# Design review: a minibinder for a Pseudonocardia thermophila polyketide cyclase / dehydrase

The target is the polyketide cyclase / dehydrase and lipid transport protein from Pseudonocardia thermophila, or possibly one domain of it.

Target sequence: MTAELTLTVDVAAPAGVVWDVVTDWPAQGEWMLATRVTVDDGTDGRRSGTALTAVTGVGPLSVRDPMVITEWDPPRRCVVRHTGSVVRGSGVFEVVPLGPERARIVWSELLDLPFGVLGRGGWPLVRPALRAGVARSLRAVARRCAERHRGEGRGADG

Starting binder sequence: DSETLKIAVVTYSIVLADLFLGDDDEEYIETLKTMYREVKAVKRDYSKIIKKLEKNGDDEDDLRTYKIWVDFLDVVEKIIEFLLRLRQ

Co-folded model of the target and the binder:
């Protein structure tokens, strides 16, 4: 059984800038709420087959979320497979150009819920908070992209 | 069960702490209002499931689980109400 969550945010930055910010995996915790990401092999992780590990939470109240990049199509689309025991399924990140200085992030999670009726019953419990957390994280990354874009165009102060 | 509740506790705690510490802007207020509506709807749905399980006498473990989840959502709902009062 698969649960779906899709959110979008519009960004005042070119698609290339958005792609570079979102796929800077070690820096993801600067905008993703309460999350730290590492690239398991220590590379920059910008290729299909990369293993990533995210830890979301504070201290003992944390969830470990290992992933593998299964599709890598810069600067447009990245797909991960959640491979852990707690979080399983697919995550999809897309960047849609809306103009030379605007883009849209489309973030989707297609989660494989735990086996049985109880697993299906538990999704509604978690979904409101997950939606709020992702929405807040998307707003934060949109601001970061816009700030990066403005900083790269310092002459644009004029 | 216990894994689902752990995920819920982690997720709600992170989000509610962020909303508590955040500025009093329109986006944070709208986030609180949306969560409030969603939490109330989930509580209603779970209450229907609880009534059905009690009526049928089915599966004591499921009944206990949904009751715990409703109790948790009751706490979440009160926290959201408090945060909304602070933002007014």
């Amino acid at each position: 059984m698969t649960a779906e969550l899709t959110l979008t945010v519009d960004v005042a930055a070119p698609a290339g800038v958005v792609w570079d910010v979102v796929t800077d995996w070690p820096a993801q915790g600067e905008w993703m709420l309460a999350t730290r990401v590492t690239v398991d092999d220590g590379t920059d992780g910008r290729r299909s087959g990369t293993a990533l590990t995210a830890v979301t939470g504070v201290g003992p109240l944390s969830v470990r979320d290992p992933m593998v990049i299964t599709e890598w199509d810069p600067p447009r689309r990245c797909v991960v497979r959640h491979t852990g025991s707690v979080v399983r399924g697919s995550g999809v990140f897309e960047v849609v150009p809306l103009g030379p200085e605007r883009a849209r992030i489309v973030w989707s999670e297609l989660l494989d819920l735990p086996f049985g009726v109880l697993g299906r019953g538990g999704w509604p419990l978690v979904r409101p908070a997950l939606r709020a957390g992702v929405a807040r994280s998307l707003r934060a990354v949109a601001r970061r992209c816009a700030e990066r874009h403005r900083g790269e165009g310092r002459g644009a102060d004029g | 069960d216990s894994e689902t509740l752990k995920i819920a506790v982690v997720t709600y705690s992170i989000v509610l702490a962020d909303l508590f510490l955040g500025d009093d802007d329109e986006e944070y207020i709208e986030t609180l209002k949306t969560m409030y509506r969603e939490v109330k709807a989930v509580k209603r749905d779970y209450s229907k499931i609880i009534k059905k399980l009690e009526k049928n006498g089915d599966d004591e473990d499921d009944l206990r689980t949904y009751k715990i989840w409703v109790d948790f959502l009751d706490v979440v709902e009160k926290i959201i109400e408090f945060l909304l009062r602070l933002r007014q």

Every structure and outcome here reflects how a predictive model sees the interface, and none comes from a laboratory measurement.

## Round 1: I7R, V10F, V42M, F72M

Together, I7R, V10F, V42M and F72M are predicted to impair binding severely relative to the starting design, the first reference. In that design, Ile7 on binder helix 1 rests against target Val86 and Val126, and binder Val10 against target strand residues Leu61 and Val63. Binder Val42 (helix 2) meets target Pro124, and binder Phe72 (helix 3) meets target Leu125.

The variant cannot be placed reliably on the target. Putting a charge between nonpolar valines may be costly, but no single mutation can be blamed.

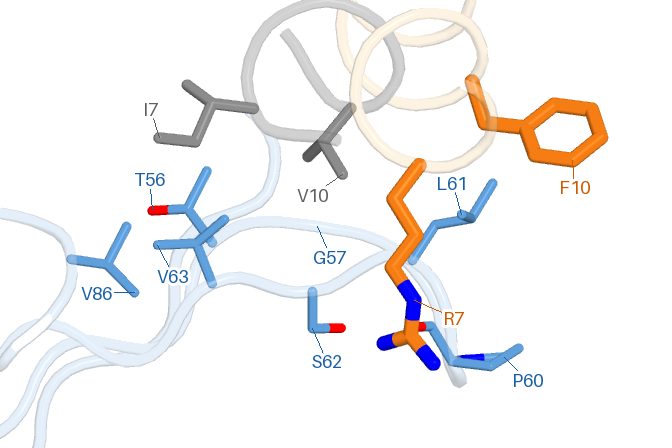
I7R and V10F are overlaid on the reference pose near target Leu61, Val63 and Val86, with old side chains in gray, new ones in orange and target residues in blue. The close-ups each come from a single predicted structure, whose polar contacts are dashed; a bond that most other predictions lack is treated as absent in the text.

## Round 2: D18W

D18W, on binder helix 1, is expected to hurt. The aspartate lies against target Leu33 and Arg136 and forms a salt bridge with the arginine. Tryptophan touches both residues but has no charge to offer, which suggests that a larger packing surface does not make up for the lost ion pair.

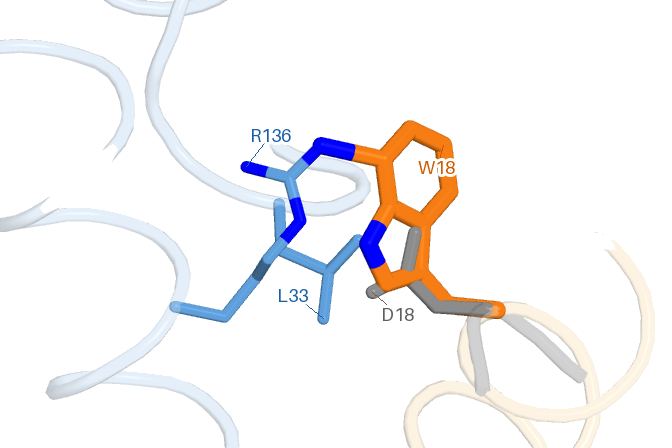
D18W is shown with target Leu33 and Arg136.

## Round 3: I14R

The calculation disfavors I14R. Binder Ile14, on helix 1, sits against the target's loop residues Leu33 and Ala34 and strand residue Gly57. Arginine keeps the loop contacts, trades Gly57 for target Thr56, and hydrogen bonds to the target's Leu33 backbone and Ser137. Binder Val15 also gains contact with target Ala129 and Ala132.

These gains do not explain the result. Confining a long, positive side chain near an arginine-rich target helix may cost more than the new bonds return.

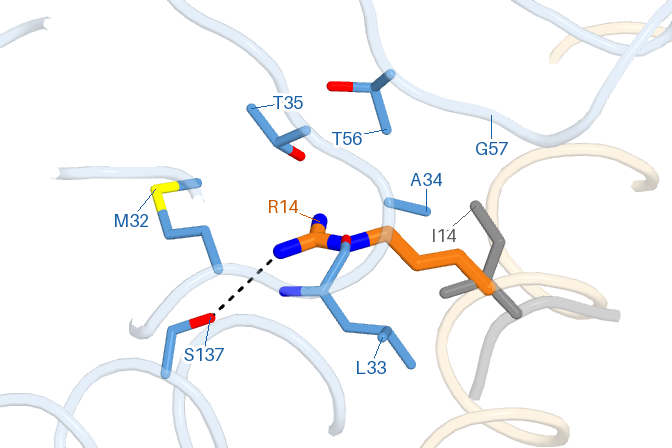
I14R is shown among target Leu33, Ala34, Thr56, Gly57 and Ser137.

## Round 4: F72N

With F72N, the design is predicted to bind far more weakly. The phenylalanine on binder helix 3 leans on target Leu125, whereas the smaller, polar asparagine makes no lasting contact with the target. Binder Ala8, Tyr46, Trp69 and Leu73 also surround that leucine, so the ring probably completes a hydrophobic pocket and may help hold the binder's helices together.

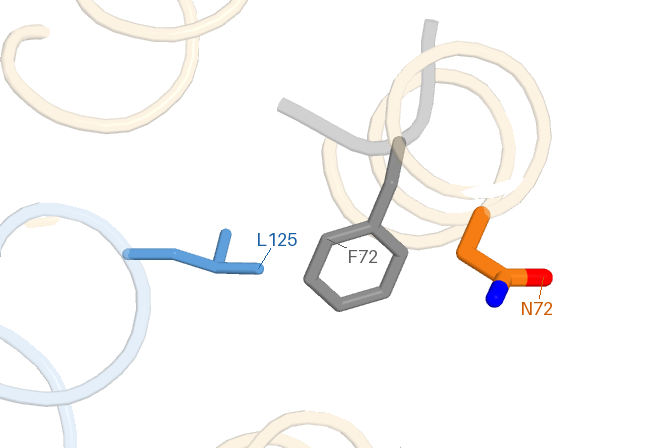
F72N is shown beside target Leu125.

## Round 5: T4P, Y12E, E27S, Y46F

The combination of T4P, Y12E, E27S and Y46F is strongly disfavored by the calculation. In the reference, binder Thr4 touches target Gly122, and binder Glu27 forms a salt bridge with target Arg139. Binder Tyr12 and Tyr46 both hydrogen bond to the backbone of target Leu125, and Tyr46 also to that of target Gly121.

No dependable binding geometry emerges for the variant. It loses both hydroxyls and the acid at position 27 while adding a proline to helix 1, and these effects cannot be separated here.

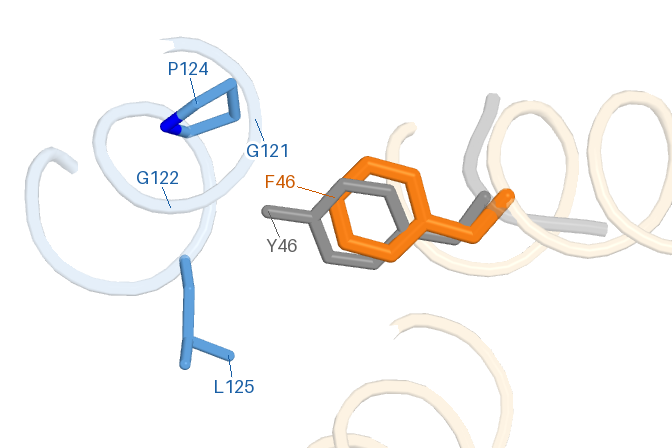
Y46F is overlaid on the reference pose near target Gly121, Gly122, Pro124 and Leu125.

## Round 6: I14E

I14E leaves predicted binding about the same and is not adopted. Glutamate retains the isoleucine's contacts with target Ala34 and Gly57 but loses target Leu33, while binder Val10 picks up target Thr56. Binder position 14 therefore seems not to require a hydrophobic residue. Glutamate may fare better than arginine because it is shorter, negatively charged, or both.

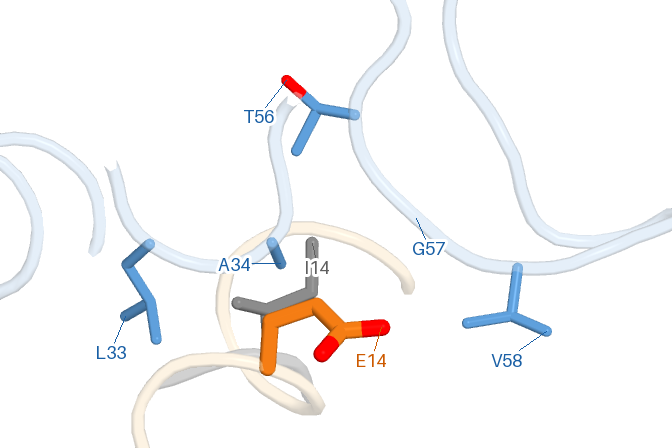
I14E is shown with target Leu33, Ala34, Thr56, Gly57 and Val58.

## Round 7: V10L

V10L is expected neither to help nor to hurt, so the valine stays. Leucine covers the same target residues, Leu61 and Val63, and also reaches target Ser62. This stretch of strand appears to accept either aliphatic side chain without rewarding the extra carbon.

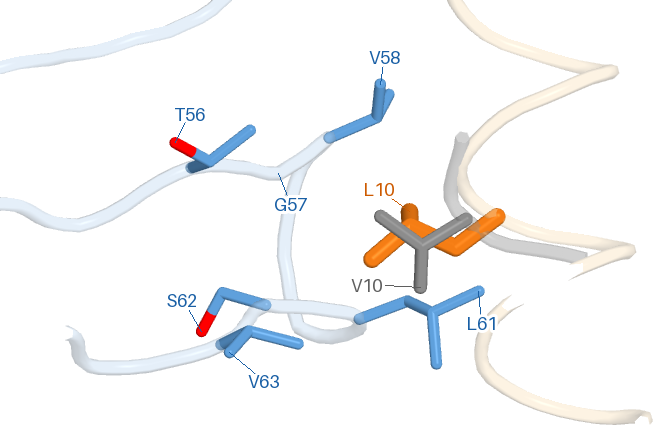
V10L is shown alongside target Leu61, Ser62 and Val63.

## Round 8: D18F

D18F is predicted to diminish binding sharply. The aspartate's salt bridge to target Arg136 is no longer possible, and the variant's position is too uncertain to say whether it still reaches target Leu33. Like D18W, this points to a preference for an acid here, although the contacts do not reveal why phenylalanine costs more than tryptophan.

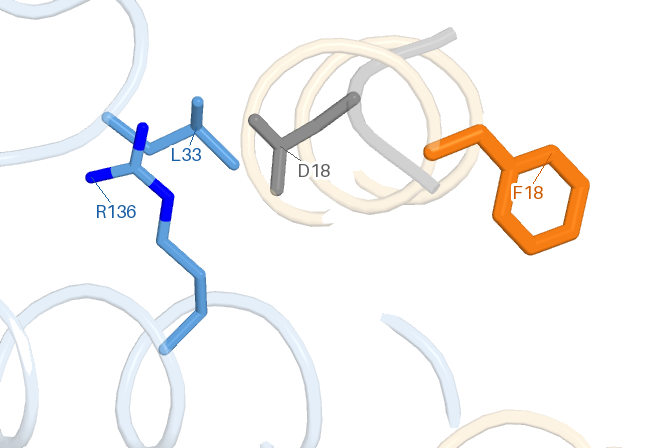
D18F is overlaid on the reference pose beside target Leu33 and Arg136.

## Round 9: Y46M

The calculation is essentially indifferent to Y46M, on binder helix 2, and the starting design remains the reference. Methionine gives up the tyrosine's hydrogen bonds to the target backbone at Gly121 and Leu125, along with its contact with target Pro124, but still presses against Leu125. Nonpolar cover for that leucine may be this position's main job. The missing hydroxyl of Y46F is therefore an unlikely sole explanation for round 5.

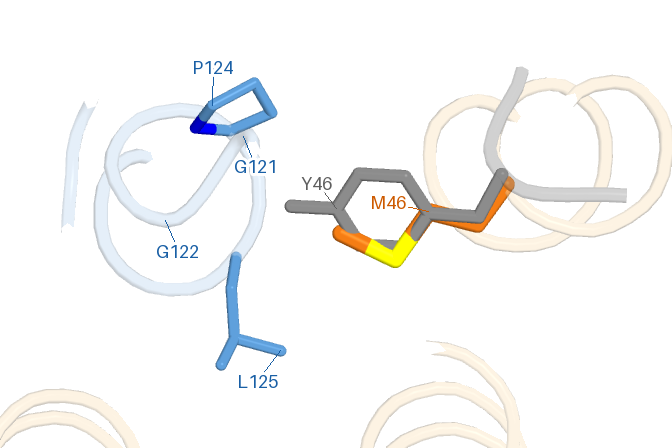
Y46M is shown with target Gly121, Gly122, Pro124 and Leu125.

## Round 10: T11L

T11L is predicted to improve binding, and this variant becomes the reference. The threonine on binder helix 1 sits against target Ala129 and Leu130. Leucine only grazes those residues, along with target Thr56 and Val126. Nearby, binder Leu19 comes to rest against target Arg136, while binder Asp18 loses its packing against that arginine.

Such light contacts do not account for the gain on their own. A plausible reading is that this largely nonpolar patch prefers a hydrocarbon to a hydroxyl, and that leucine better supports the binder's helix.

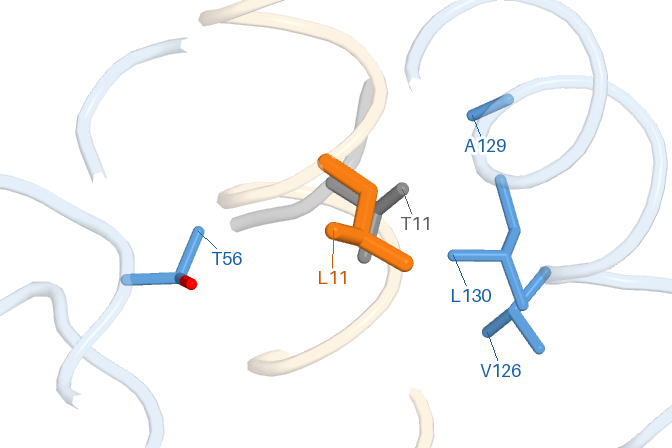
T11L is shown among target Thr56, Val126, Ala129 and Leu130.

## Round 11: A8D, V9A, V39A, F72W

Adding A8D, V9A, V39A and F72W to the new reference is expected to hurt greatly. The binder settles into a different pose, where neither its Asp8 nor its Trp72 keeps the former contact with target Leu125. Binder position 9 shifts from brushing target Leu61 to brushing Val126, and position 39 moves from the edge of target Pro128 onto Leu125. A charge in the pocket around that leucine is a reasonable suspect, though it is not tested alone.

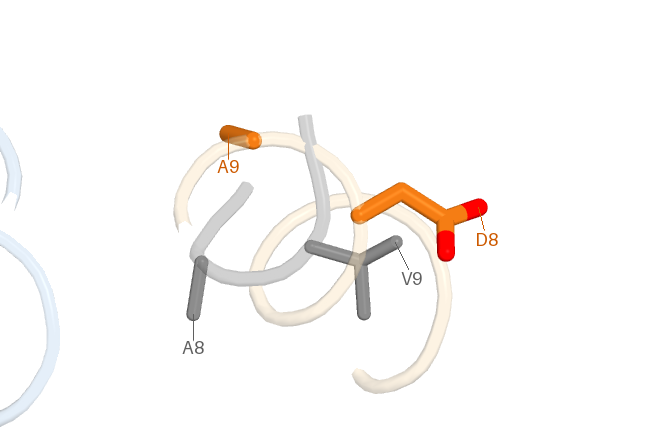
A8D and V9A are shown with the reference binder overlaid on the new pose, and no target residue is near enough to be drawn.

## Round 12: S13A

S13A, on binder helix 1, is predicted to impair binding severely. Neither serine nor alanine holds a consistent contact with the target here. The losses appear near the start of the helix: binder Glu3 leaves target Val117, binder Thr4 loses its hydrogen bond to that residue's backbone, and binder Ile7 leaves target Leu118. The helix may shift slightly, but nothing at the mutated site explains so large an effect.

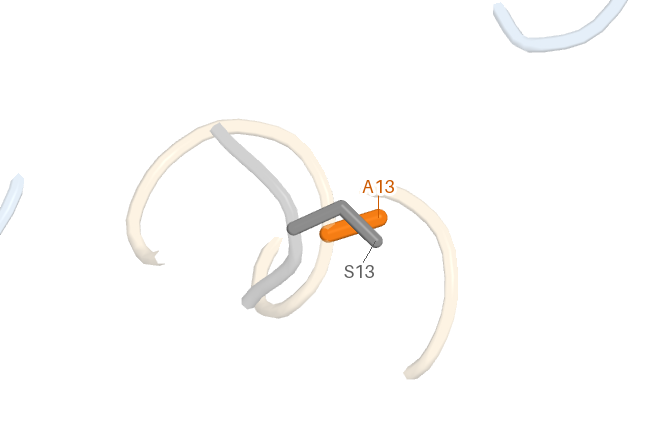
S13A is shown with no target residue close enough to be drawn.

## Round 13: K6G, Y12L, L19F, E27K

A variant carrying K6G, Y12L, L19F and E27K is predicted to bind much more weakly. In the reference, binder Lys6 and Tyr12 hydrogen bond to the target backbone at Ser62 and Leu125, respectively. Binder Leu19 touches target Arg136, and binder Glu27 pairs with target Arg136 and Arg139.

The calculation finds no convincing placement for the variant. Lysine at position 27 could repel the arginines, and glycine could loosen helix 1, but neither effect is isolated.

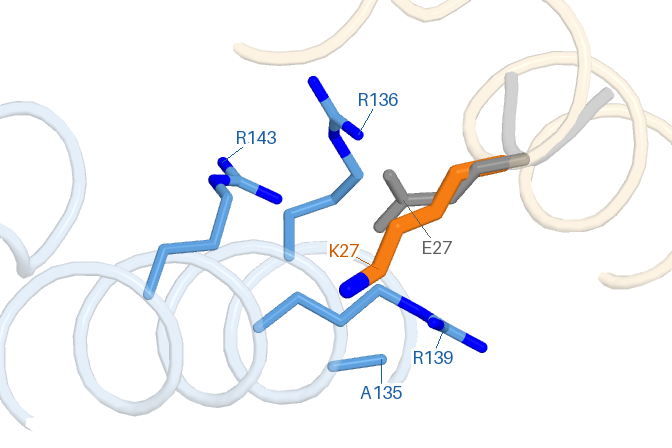
E27K is overlaid on the reference pose near target Arg136, Arg139 and Arg143.

## Round 14: K6Y, S13A, L19A, Y28V

K6Y, S13A, L19A and Y28V together are predicted to boost binding, and all four join T11L in the reference. Binder Tyr6 preserves the lysine's hydrogen bond to the backbone of target Ser62, and binder Ala13 now lightly touches target Val58 and Leu61. Binder Ala19 and Val28 lose the contacts their larger predecessors make with target Arg136, only a faint one in the case of Tyr28. Elsewhere, binder Ile14 gains target Gly57 and binder Val15 gains target Ala129, while binder Ile7 and Val10 lose target Leu118 and Ser62, respectively.

Helix 1 may sit more favorably, but the credit belongs to the whole set. S13A, so costly alone in round 12, appears to depend on the mutations that accompany it.

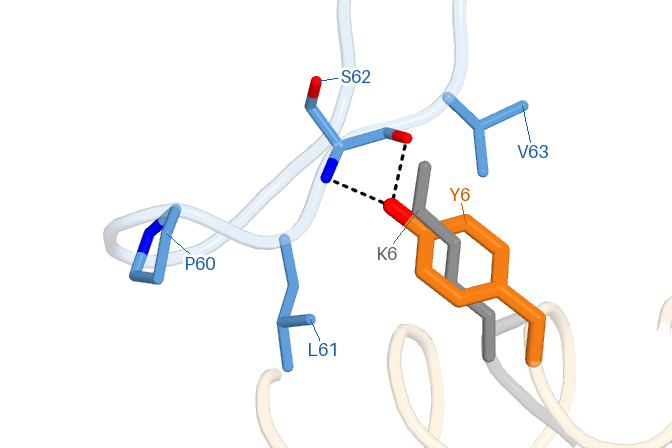
K6Y is shown with target Pro60, Leu61, Ser62 and Val63.

## Round 15: T4L, Y12F, V15I, D18L

The calculation heavily disfavors T4L, Y12F, V15I and D18L in combination, so the reference stands. The binder adopts another pose. Its residue 12 moves from target Leu125 and Ala129 to Thr56 and Val63, and its residue 15 from target Ala129 and Ala132 to Leu61. Binder Leu4 and Leu18 make no sustained contact, giving up target Gly122 at one site and Leu33 and Arg136 at the other. Losing both the tyrosine's hydrogen bond and the aspartate's salt bridge may leave helix 1 without enough polar anchors to fix its position.

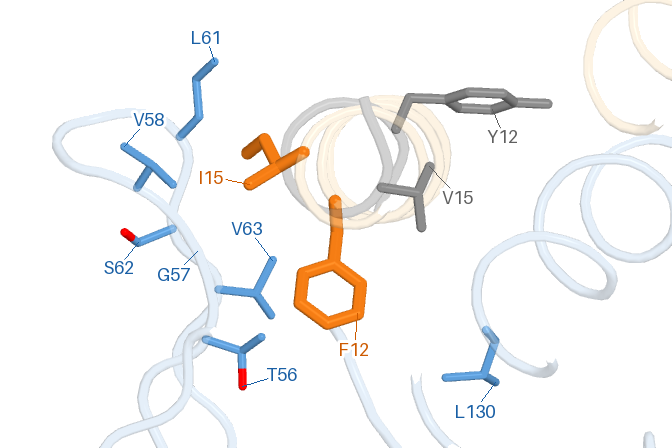
V15I and Y12F are shown near target Thr56, Leu61 and Val63, with the reference binder overlaid on the new pose.

## The resulting design

The best design by prediction comes from round 14 and differs from the start by K6Y, T11L, S13A, L19A and Y28V. It is predicted to bind more tightly than the starting design, and its interface is modelled with confidence.

Final binder sequence: DSETLYIAVVLYAIVLADAFLGDDDEEVIETLKTMYREVKAVKRDYSKIIKKLEKNGDDEDDLRTYKIWVDFLDVVEKIIEFLLRLRQ

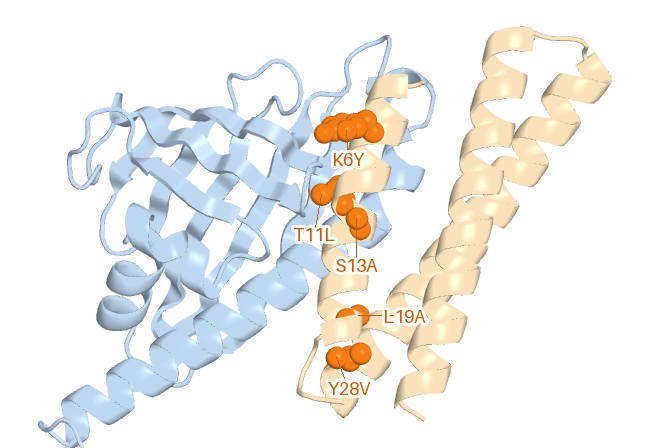
The final complex is shown with the target in pale blue, the binder in pale orange and the side chains that differ from the start as orange spheres.

## What this target wants from a binder

The predictions favor a nonpolar enclosure for target Leu125, built from binder Ala8, Tyr46, Trp69, Phe72 and Leu73. Phe72 has the most direct support, while position 46 also accepts methionine. Along binder helix 1, they favor a mostly aliphatic face at positions 7, 10, 11, 14 and 15, with leucine preferred to threonine at 11. Position 10 tolerates leucine, and position 14 glutamate.

Around this core, the favored designs answer the target's arginines with acids: binder Asp18 pairs with target Arg136, binder Glu27 with target Arg139 and Arg143, and binder Glu38 with target Arg127 and Arg131. Of these, only Asp18 is tested alone. Binder Tyr12 also looks worth keeping for its hydrogen bond to the target backbone, though that evidence comes entirely from combined mutations.

The predictions argue against aromatic replacements for binder Asp18, arginine at position 14 and a small polar residue at position 72. They support Ala13 only as tested alongside Tyr6, Ala19 and Val28, so those four are best carried together.